Researcher: What is the target, and where does the antibody meet it?

Modeller: The target is VapC, a bacterial ribonuclease. The site is mostly helical, with hydrophobic side chains lying among charged ones. Every structure and binding outcome here is a computed prediction, with no laboratory measurement behind it.

Researcher: The target sequence is: MEHALILETTFLIDLEREFVKGENGPAQRFLESHATCRLFITPTIAGELAAGTSLAERGRWERFLSPLRVLPITDDVSWEYGRASRYLRDNGAMIGGNDLWIAATAVAHGVPVVTRNTRHYRRVPGLDVRGYSMDG

The starting antibody Fv is: VH: EVQLVQSGAEVKKPGESLKISCKGSGYTSDEYFVGWVRQMPGKGLEWMGIIYPDDSDIRYSPSFQGQVTISADKSITTAYLQWSSLKASDTAMYYCARVELLTSQTYWGQGTLVTVSS VL: DIVMTQTPLSSPVTLGQPASISCRSSQSLVSVLGLIYLSWLQQRPGQPPRLLIYDAYYRASGVPDRFSGSGAGTDFTLKISRVEAEDVGVYYCMQLLQMQITFGGGTKVEIK

The predicted pose of the binder on its target:
């Protein structure tokens, strides 16, 4: 448990929904079983969170993100994006642009992605994808 | 912008049924709850129940369990509050509130005045 | 379930002077992601409730900066730095967890 995880937008939403509903659901159980991991997001995930709350205060968005570290988009991330894009295009298996940036960030940094959307992310070569629902 | 528009004021007699509505528009998120709140004349706010429209999960306040029915039609972004048999003590202002997940912002309808008199 | 205790019940204040309202919850309102499900509402006479503060600290759109919220854990405070005539009304704290919407008892702010 010495390792890191990228918490993708759908996981964060599920986790918060479970909490607000007062449920001990799959997202909470996953987080509890990974209590010693370093928890990350990507700039794309941060942007997706802001898009649904863009009318809220910038300071709240910053505070929400403050317990999470942001993995940067580096030259290596851009390279992995291009590589994955070519592969997926050539194989007729394209995924959404935001998902591809998240995947490329994860591949470049060597960090698994935790998501509800495991099927889409598993199309990306070299990506370690973690689910938490019935699959988990 | 998020707006909640409630159905108009109602004047009823004891024993009659009633269904009032709360229609939302301008949503930027699919993750929300809708609550119903009663305000008796001259009194504070009392929650009645809350629904998560996506799966119709409902929780009633203990004081209102069995007294009203809450429902939603997600396809038209509308929530409902329903009585099968009104009492004079149901005379109050009724508000709906939308509670957004993650932002925790709330949006309020204009209120529906229900008057029940014999 | 979650109980909200609000004090004072009445806050008569001289125009231009500060007002302070306290709210205590029976349990923590902080989520696993650090969100604080504590809001403050204003209800002016004859009007529906209006959101003032969400996430314990942040003003809703259009709320003047004389309103501020603070708190940690279970103890929360709403402050009005200089009360104006338009601030007359009833203020409520409100929590949003466990599929509950529960309110404090309300604080009537009025000009004396």

Numbering runs sequentially along each chain. Antibody residues carry HC for heavy chain or LC for light chain, and all others belong to the target. The baseline is the best design so far.

The first trial is HC T28V. Where does it land relative to the baseline?

Modeller: On par in predicted binding, so the baseline stays. This CDR-H1 position makes no lasting contact with the target as threonine or valine, which probably explains why exchanging a hydroxyl for a methyl matters little.

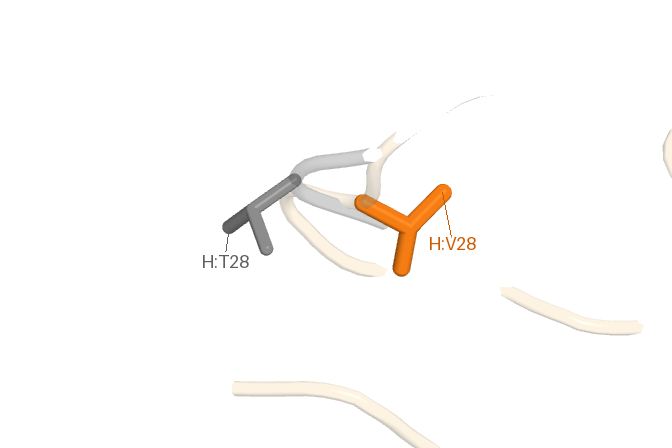
HC T28V is shown with the old side chain gray and the new one orange; target residues, blue in close-ups, are too distant to appear. The close-ups each come from a single predicted structure, whose polar contacts are dashed; a bond that most other predictions lack is treated as absent in the text.

Researcher: Is binding diminished in the LC D55Y variant?

Modeller: Yes, predicted binding is greatly diminished, and the mutation is dropped. LC Asp55 in CDR-L2 lies against Arg60 and forms salt bridges with both Arg60 and Arg63. The variant cannot be placed reliably, so its contacts are unknown, but a bulky, neutral tyrosine would remove the charge that complements those arginines.

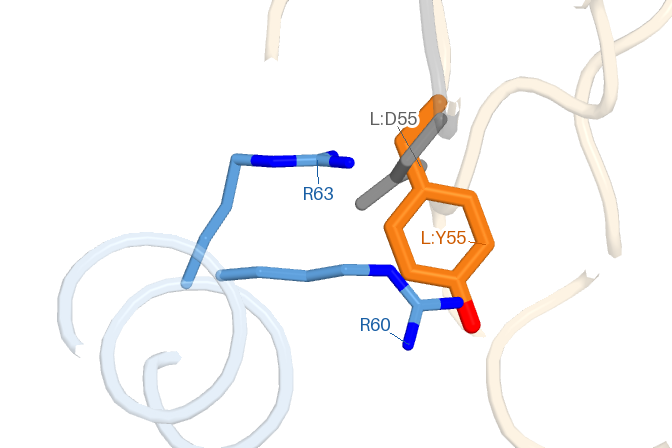
LC D55Y is overlaid on the earlier design's pose, beside target Arg60 and Arg63.

Researcher: Is the interaction likely to be reinforced by LC V32F?

Modeller: Yes, it is predicted to be reinforced, and this becomes the baseline. LC Val32 in CDR-L1 touches Leu15 and Phe19. Phenylalanine keeps Leu15 and reaches Leu31 and Leu39, while LC Tyr37 picks up Phe19. The larger ring seems to cover hydrophobic surface beyond valine's reach.

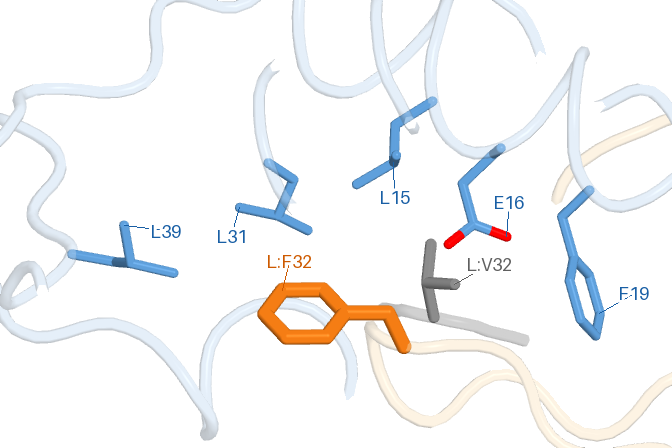
LC V32F is shown with target Leu15, Glu16, Phe19, Leu31 and Leu39.

Researcher: Should LC S31K be considered a gain-of-binding variant?

Modeller: No, it loses much of its predicted binding and is set aside. LC Ser31 in CDR-L1 hydrogen-bonds to Glu16 and rests against Phe19. Lysine keeps the Phe19 contact but loses the bond, and forms no salt bridge despite its opposite charge. It may be too long to place its amine there. A new contact between LC Tyr57 and Arg63 does not compensate.

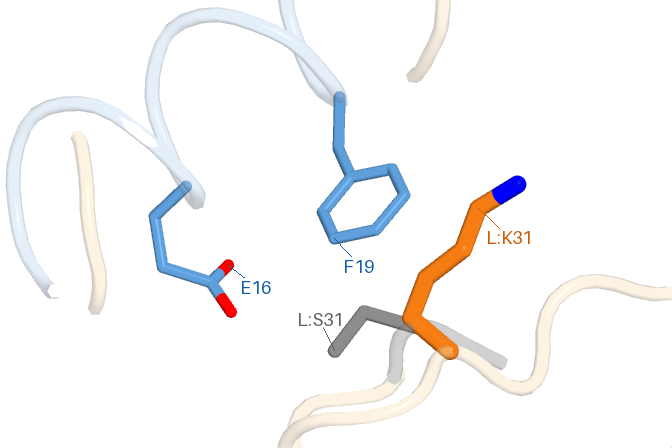
LC S31K is shown with target Glu16 and Phe19.

Researcher: Where does LC S31N land relative to the baseline?

Modeller: Far below it in the predictions, so serine stays. Asparagine can donate hydrogen bonds, but no dependable structure emerges to show whether it reaches Glu16. Its larger amide may not fit where serine's hydroxyl sits.

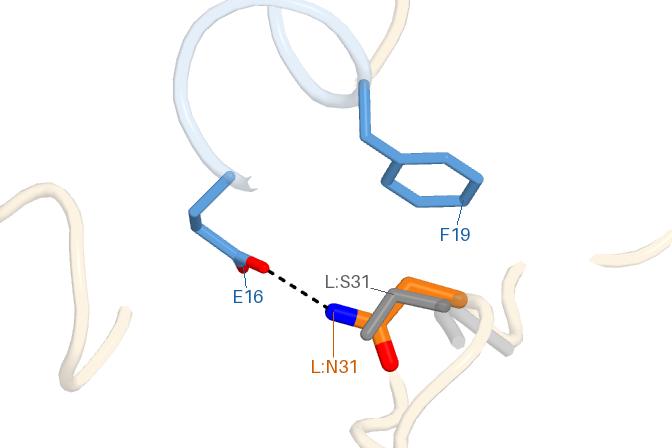
LC S31N appears beside target Glu16 and Phe19.

Researcher: Is binding diminished with LC S31I?

Modeller: Yes, modelled binding falls sharply, and the baseline holds. The variant's placement is uncertain. Isoleucine has no hydroxyl to offer Glu16, and its branched bulk could crowd the space beside Phe19.

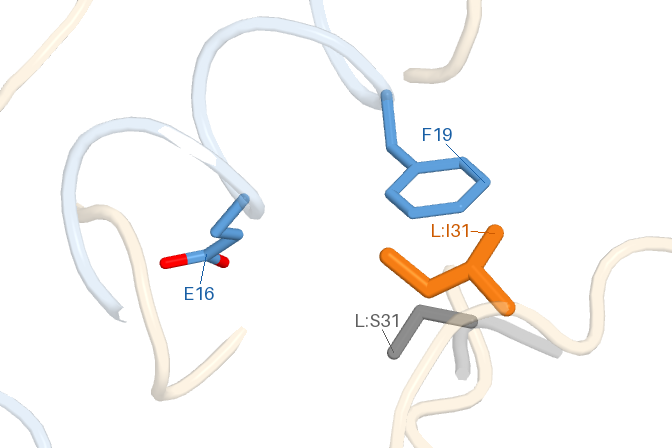
LC S31I is drawn with target Glu16 and Phe19.

Researcher: Is LC L97I likely to reinforce the interaction?

Modeller: Yes, the computed interaction is stronger, and the mutation is carried forward. LC Leu97 in CDR-L3 contacts Phe19 and Val20, whereas isoleucine retains only Phe19. Its different branching may suit the loop, but the contacts do not explain the gain.

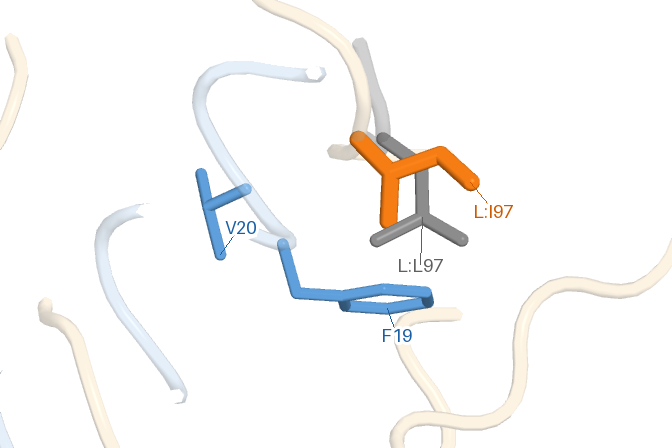
LC L97I is shown with target Phe19 and Val20.

Researcher: Does LC V30E count as a gain-of-binding variant?

Modeller: No, its predicted effect is neutral, so the baseline is unchanged. Valine and glutamate both just graze Phe19 from this CDR-L1 position, which may be why a charge is tolerated. LC Leu35 loses its contact with Glu16 at no evident cost.

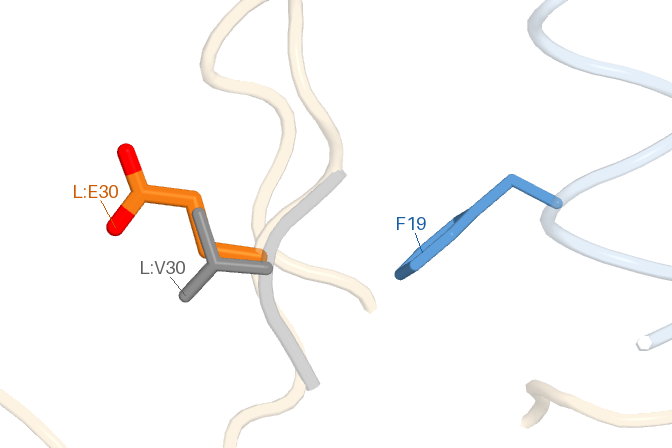
LC V30E appears beside target Phe19.

Researcher: Where does the variant combining LC S31G and LC L33V land?

Modeller: Far below the baseline in predicted binding, and neither mutation is kept. Glycine loses serine's hydrogen bond and only brushes Glu16 and Phe19. LC Leu33, also in CDR-L1, contacts Leu12, Glu16 and Phe64; the shorter valine gives up Leu12 and adds a backbone hydrogen bond to Glu16.

Between them, LC Phe32 trades Leu31 for Phe19 and Gln28 and gains its own backbone bond to Glu16. The loop appears to settle differently. The missing hydroxyl is a plausible cause, but this trial cannot separate the two mutations.

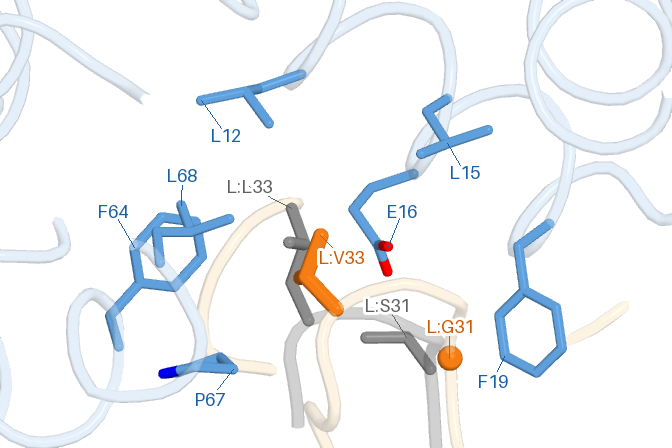
LC S31G and LC L33V are shown with target residues including Leu12, Glu16, Phe19 and Phe64.

Researcher: Is binding diminished in the LC L96I variant?

Modeller: No, predicted binding is about the same, and the baseline stays. Leucine at this CDR-L3 position hardly reaches Val20, while isoleucine sits against it, and LC Leu33 gains a contact with Leu15. Extra contacts do not necessarily make a better design.

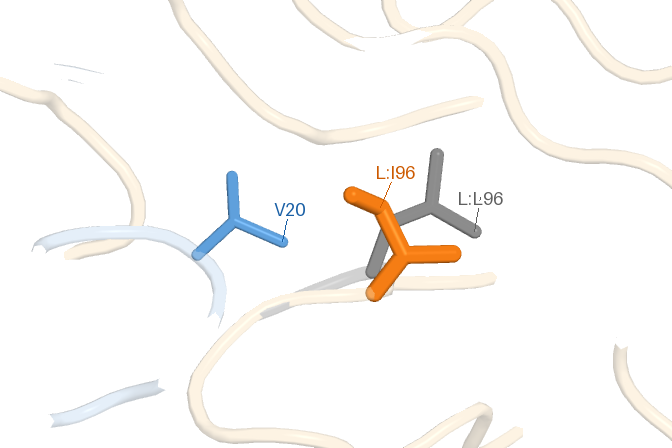
LC L96I is drawn with target Val20.

Researcher: Is the interaction likely to be reinforced by LC V30I?

Modeller: No, it is expected to be left as is, and isoleucine is not adopted. Like valine, it only skims Phe19, so the added carbon seems to find little to cover. Nearby, LC Phe32 loses contact with Leu15.

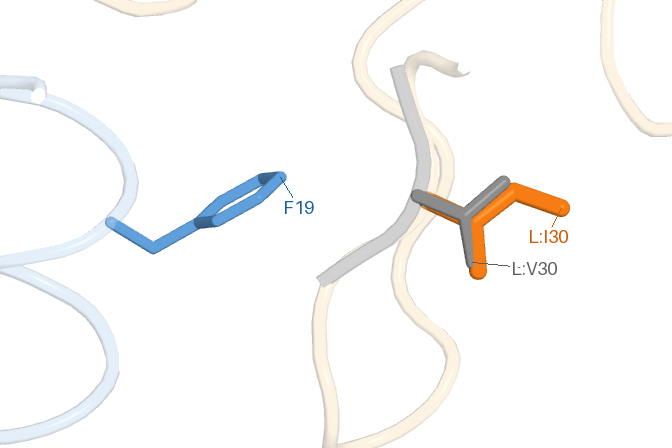
LC V30I is shown with target Phe19.

Researcher: Should LC S31Y be considered a gain-of-binding variant?

Modeller: No, the predicted loss is large, and serine remains. There is no trustworthy structure to inspect. Tyrosine has a hydroxyl, but carries it far from the backbone on a rigid ring. Taken together, the variants here suggest that Glu16 needs a hydrogen-bond donor on a very short side chain.

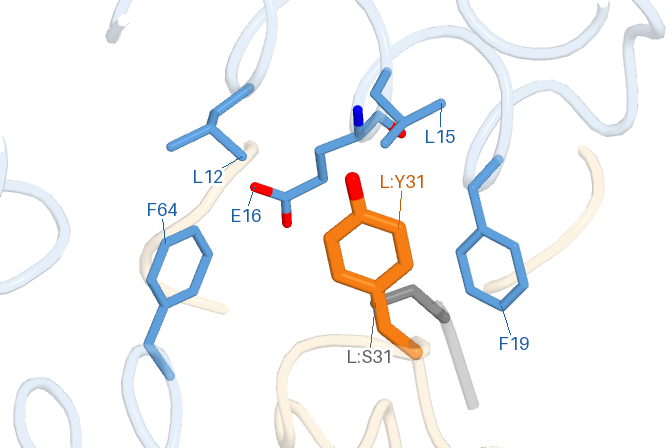
LC S31Y appears with target Leu12, Leu15, Glu16, Phe19 and Phe64.

Researcher: Where does HC T103S land relative to the baseline?

Modeller: Above it in predicted binding, making it the new baseline. At this CDR-H3 position, threonine and serine both touch Ser54 and make a backbone hydrogen bond to Arg60. Removing a methyl might ease the loop's fit, though the unchanged contacts offer no explanation.

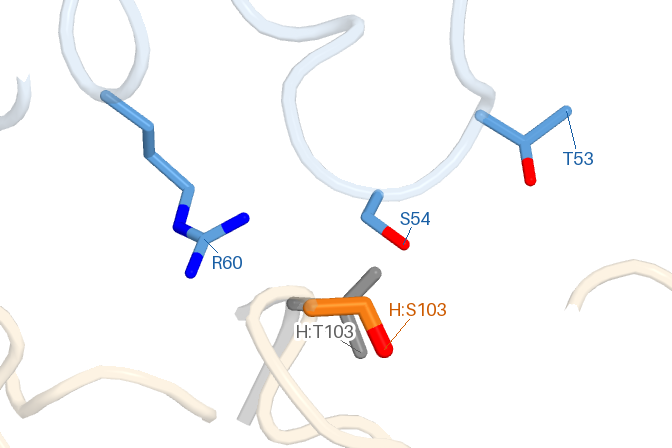
HC T103S is shown with target Thr53, Ser54 and Arg60.

Researcher: Is binding diminished when HC L102G and LC L35Q come together?

Modeller: Yes, computed binding is greatly diminished, and both are discarded. HC Leu102 in CDR-H3 contacts Glu16, Ser54 and Phe64, with a backbone hydrogen bond to Arg60. Glycine leaves only a faint touch on Arg60, and neighbouring HC Ser103 loses its hold on Ser54 and Arg60. In CDR-L1, glutamine keeps the contacts LC Leu35 makes with Glu16 and Phe64.

Elsewhere, LC Tyr58 exchanges Glu57 for Arg63, and LC Leu33 gains Leu15. The pattern suggests that glycine empties a hydrophobic spot and loosens CDR-H3, but a polar glutamine against Phe64 could also contribute.

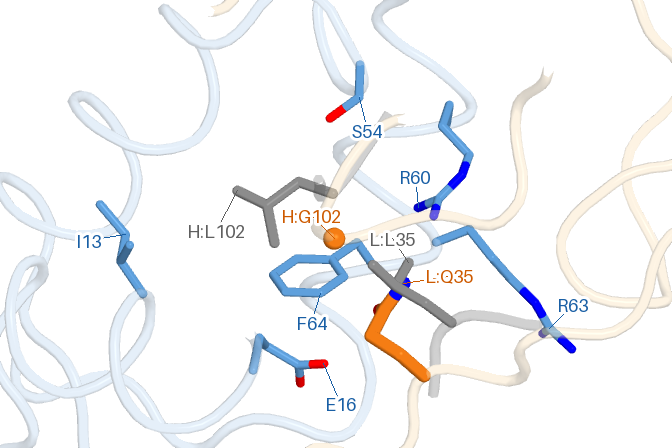
HC L102G and LC L35Q are drawn with target residues including Glu16, Ser54, Arg60 and Phe64.

Researcher: Is LC Y37G likely to reinforce the interaction?

Modeller: No, it is predicted to undermine it severely, so tyrosine stays. LC Tyr37 in CDR-L1 hydrogen-bonds to Glu16 and lies against Glu16, Phe19 and Val20. Glycine holds none of these, so polar and hydrophobic contacts vanish together, which probably accounts for the loss. HC Leu102 also gains Leu55, while LC Tyr58 loses Glu57.

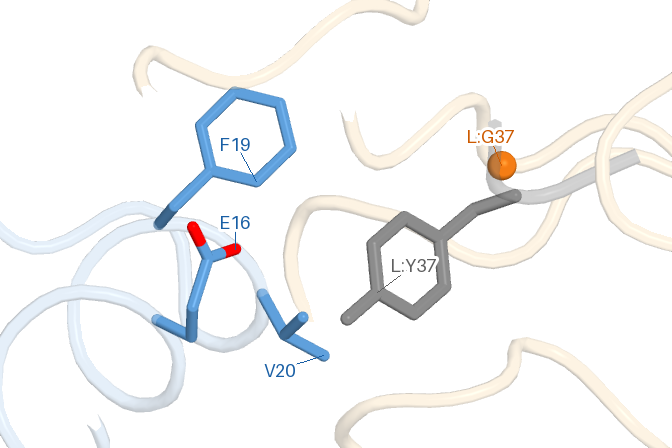
LC Y37G is shown with target Glu16, Phe19 and Val20.

Researcher: Should HC S104Q together with LC V30E be considered a gain-of-binding variant?

Modeller: Yes, it gains predicted binding, and both mutations enter the baseline. Before and after, HC position 104 in CDR-H3 only grazes Arg60, as LC position 30 does Phe19. Around them, HC Leu102 gains Ile13 and LC Leu33 gains Leu15, while HC Leu101 and LC Leu35 lose Glu16, and HC Ser103 loses its backbone bond to Arg60.

These shifts give no clear explanation. LC V30E alone is neutral on an earlier baseline, which points toward HC S104Q, but the gain could depend on the pair.

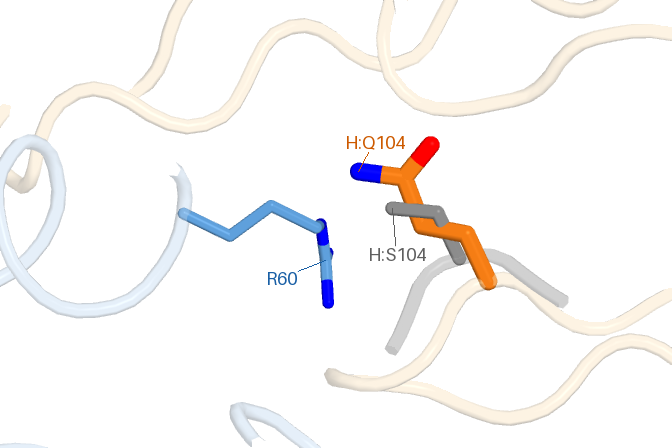
HC S104Q appears beside target Arg60.

Researcher: Which design is best overall?

Modeller: The one carrying HC T103S and S104Q with LC V30E, V32F and L97I. Its predicted binding is far better than the starting design's, and its interface is modelled with confidence. Its sequence is: VH: EVQLVQSGAEVKKPGESLKISCKGSGYTSDEYFVGWVRQMPGKGLEWMGIIYPDDSDIRYSPSFQGQVTISADKSITTAYLQWSSLKASDTAMYYCARVELLSQQTYWGQGTLVTVSS VL: DIVMTQTPLSSPVTLGQPASISCRSSQSLESFLGLIYLSWLQQRPGQPPRLLIYDAYYRASGVPDRFSGSGAGTDFTLKISRVEAEDVGVYYCMQLIQMQITFGGGTKVEIK

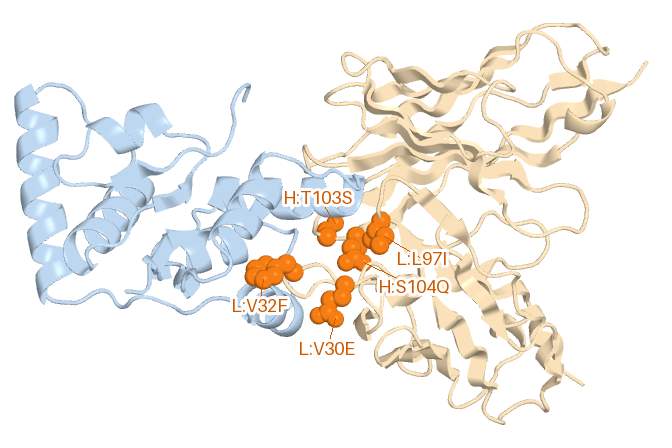
The whole final complex is shown with the target pale blue, the binder pale orange and the side chains that differ from the start as orange spheres.

Researcher: What does this target want from a binder?

Modeller: The predictions favor two hydroxyls directed at Glu16, from small LC Ser31 and aromatic LC Tyr37, and a negative charge at LC Asp55 facing Arg60 and Arg63. They also favor a large hydrophobic side chain at LC position 32, where phenylalanine ends up against Leu31, Leu39 and Pro67.

HC Leu102, LC Leu33 and LC Leu35 gather around Phe64 and look worth keeping, although the evidence comes from paired mutations. HC Glu31 pairs with Arg17, and HC Asp55 and HC Asp57 with Lys21, but no trial tests those salt bridges.

Isoleucine at LC position 97 and serine at HC position 103 are preferred for reasons the contacts leave open, as is HC Gln104 alongside LC Glu30. HC position 28 and LC positions 30 and 96 tolerate the substitutions tried. The predictions argue against enlarging LC Ser31, replacing LC Asp55 with a neutral aromatic, or cutting central contact residues down to glycine.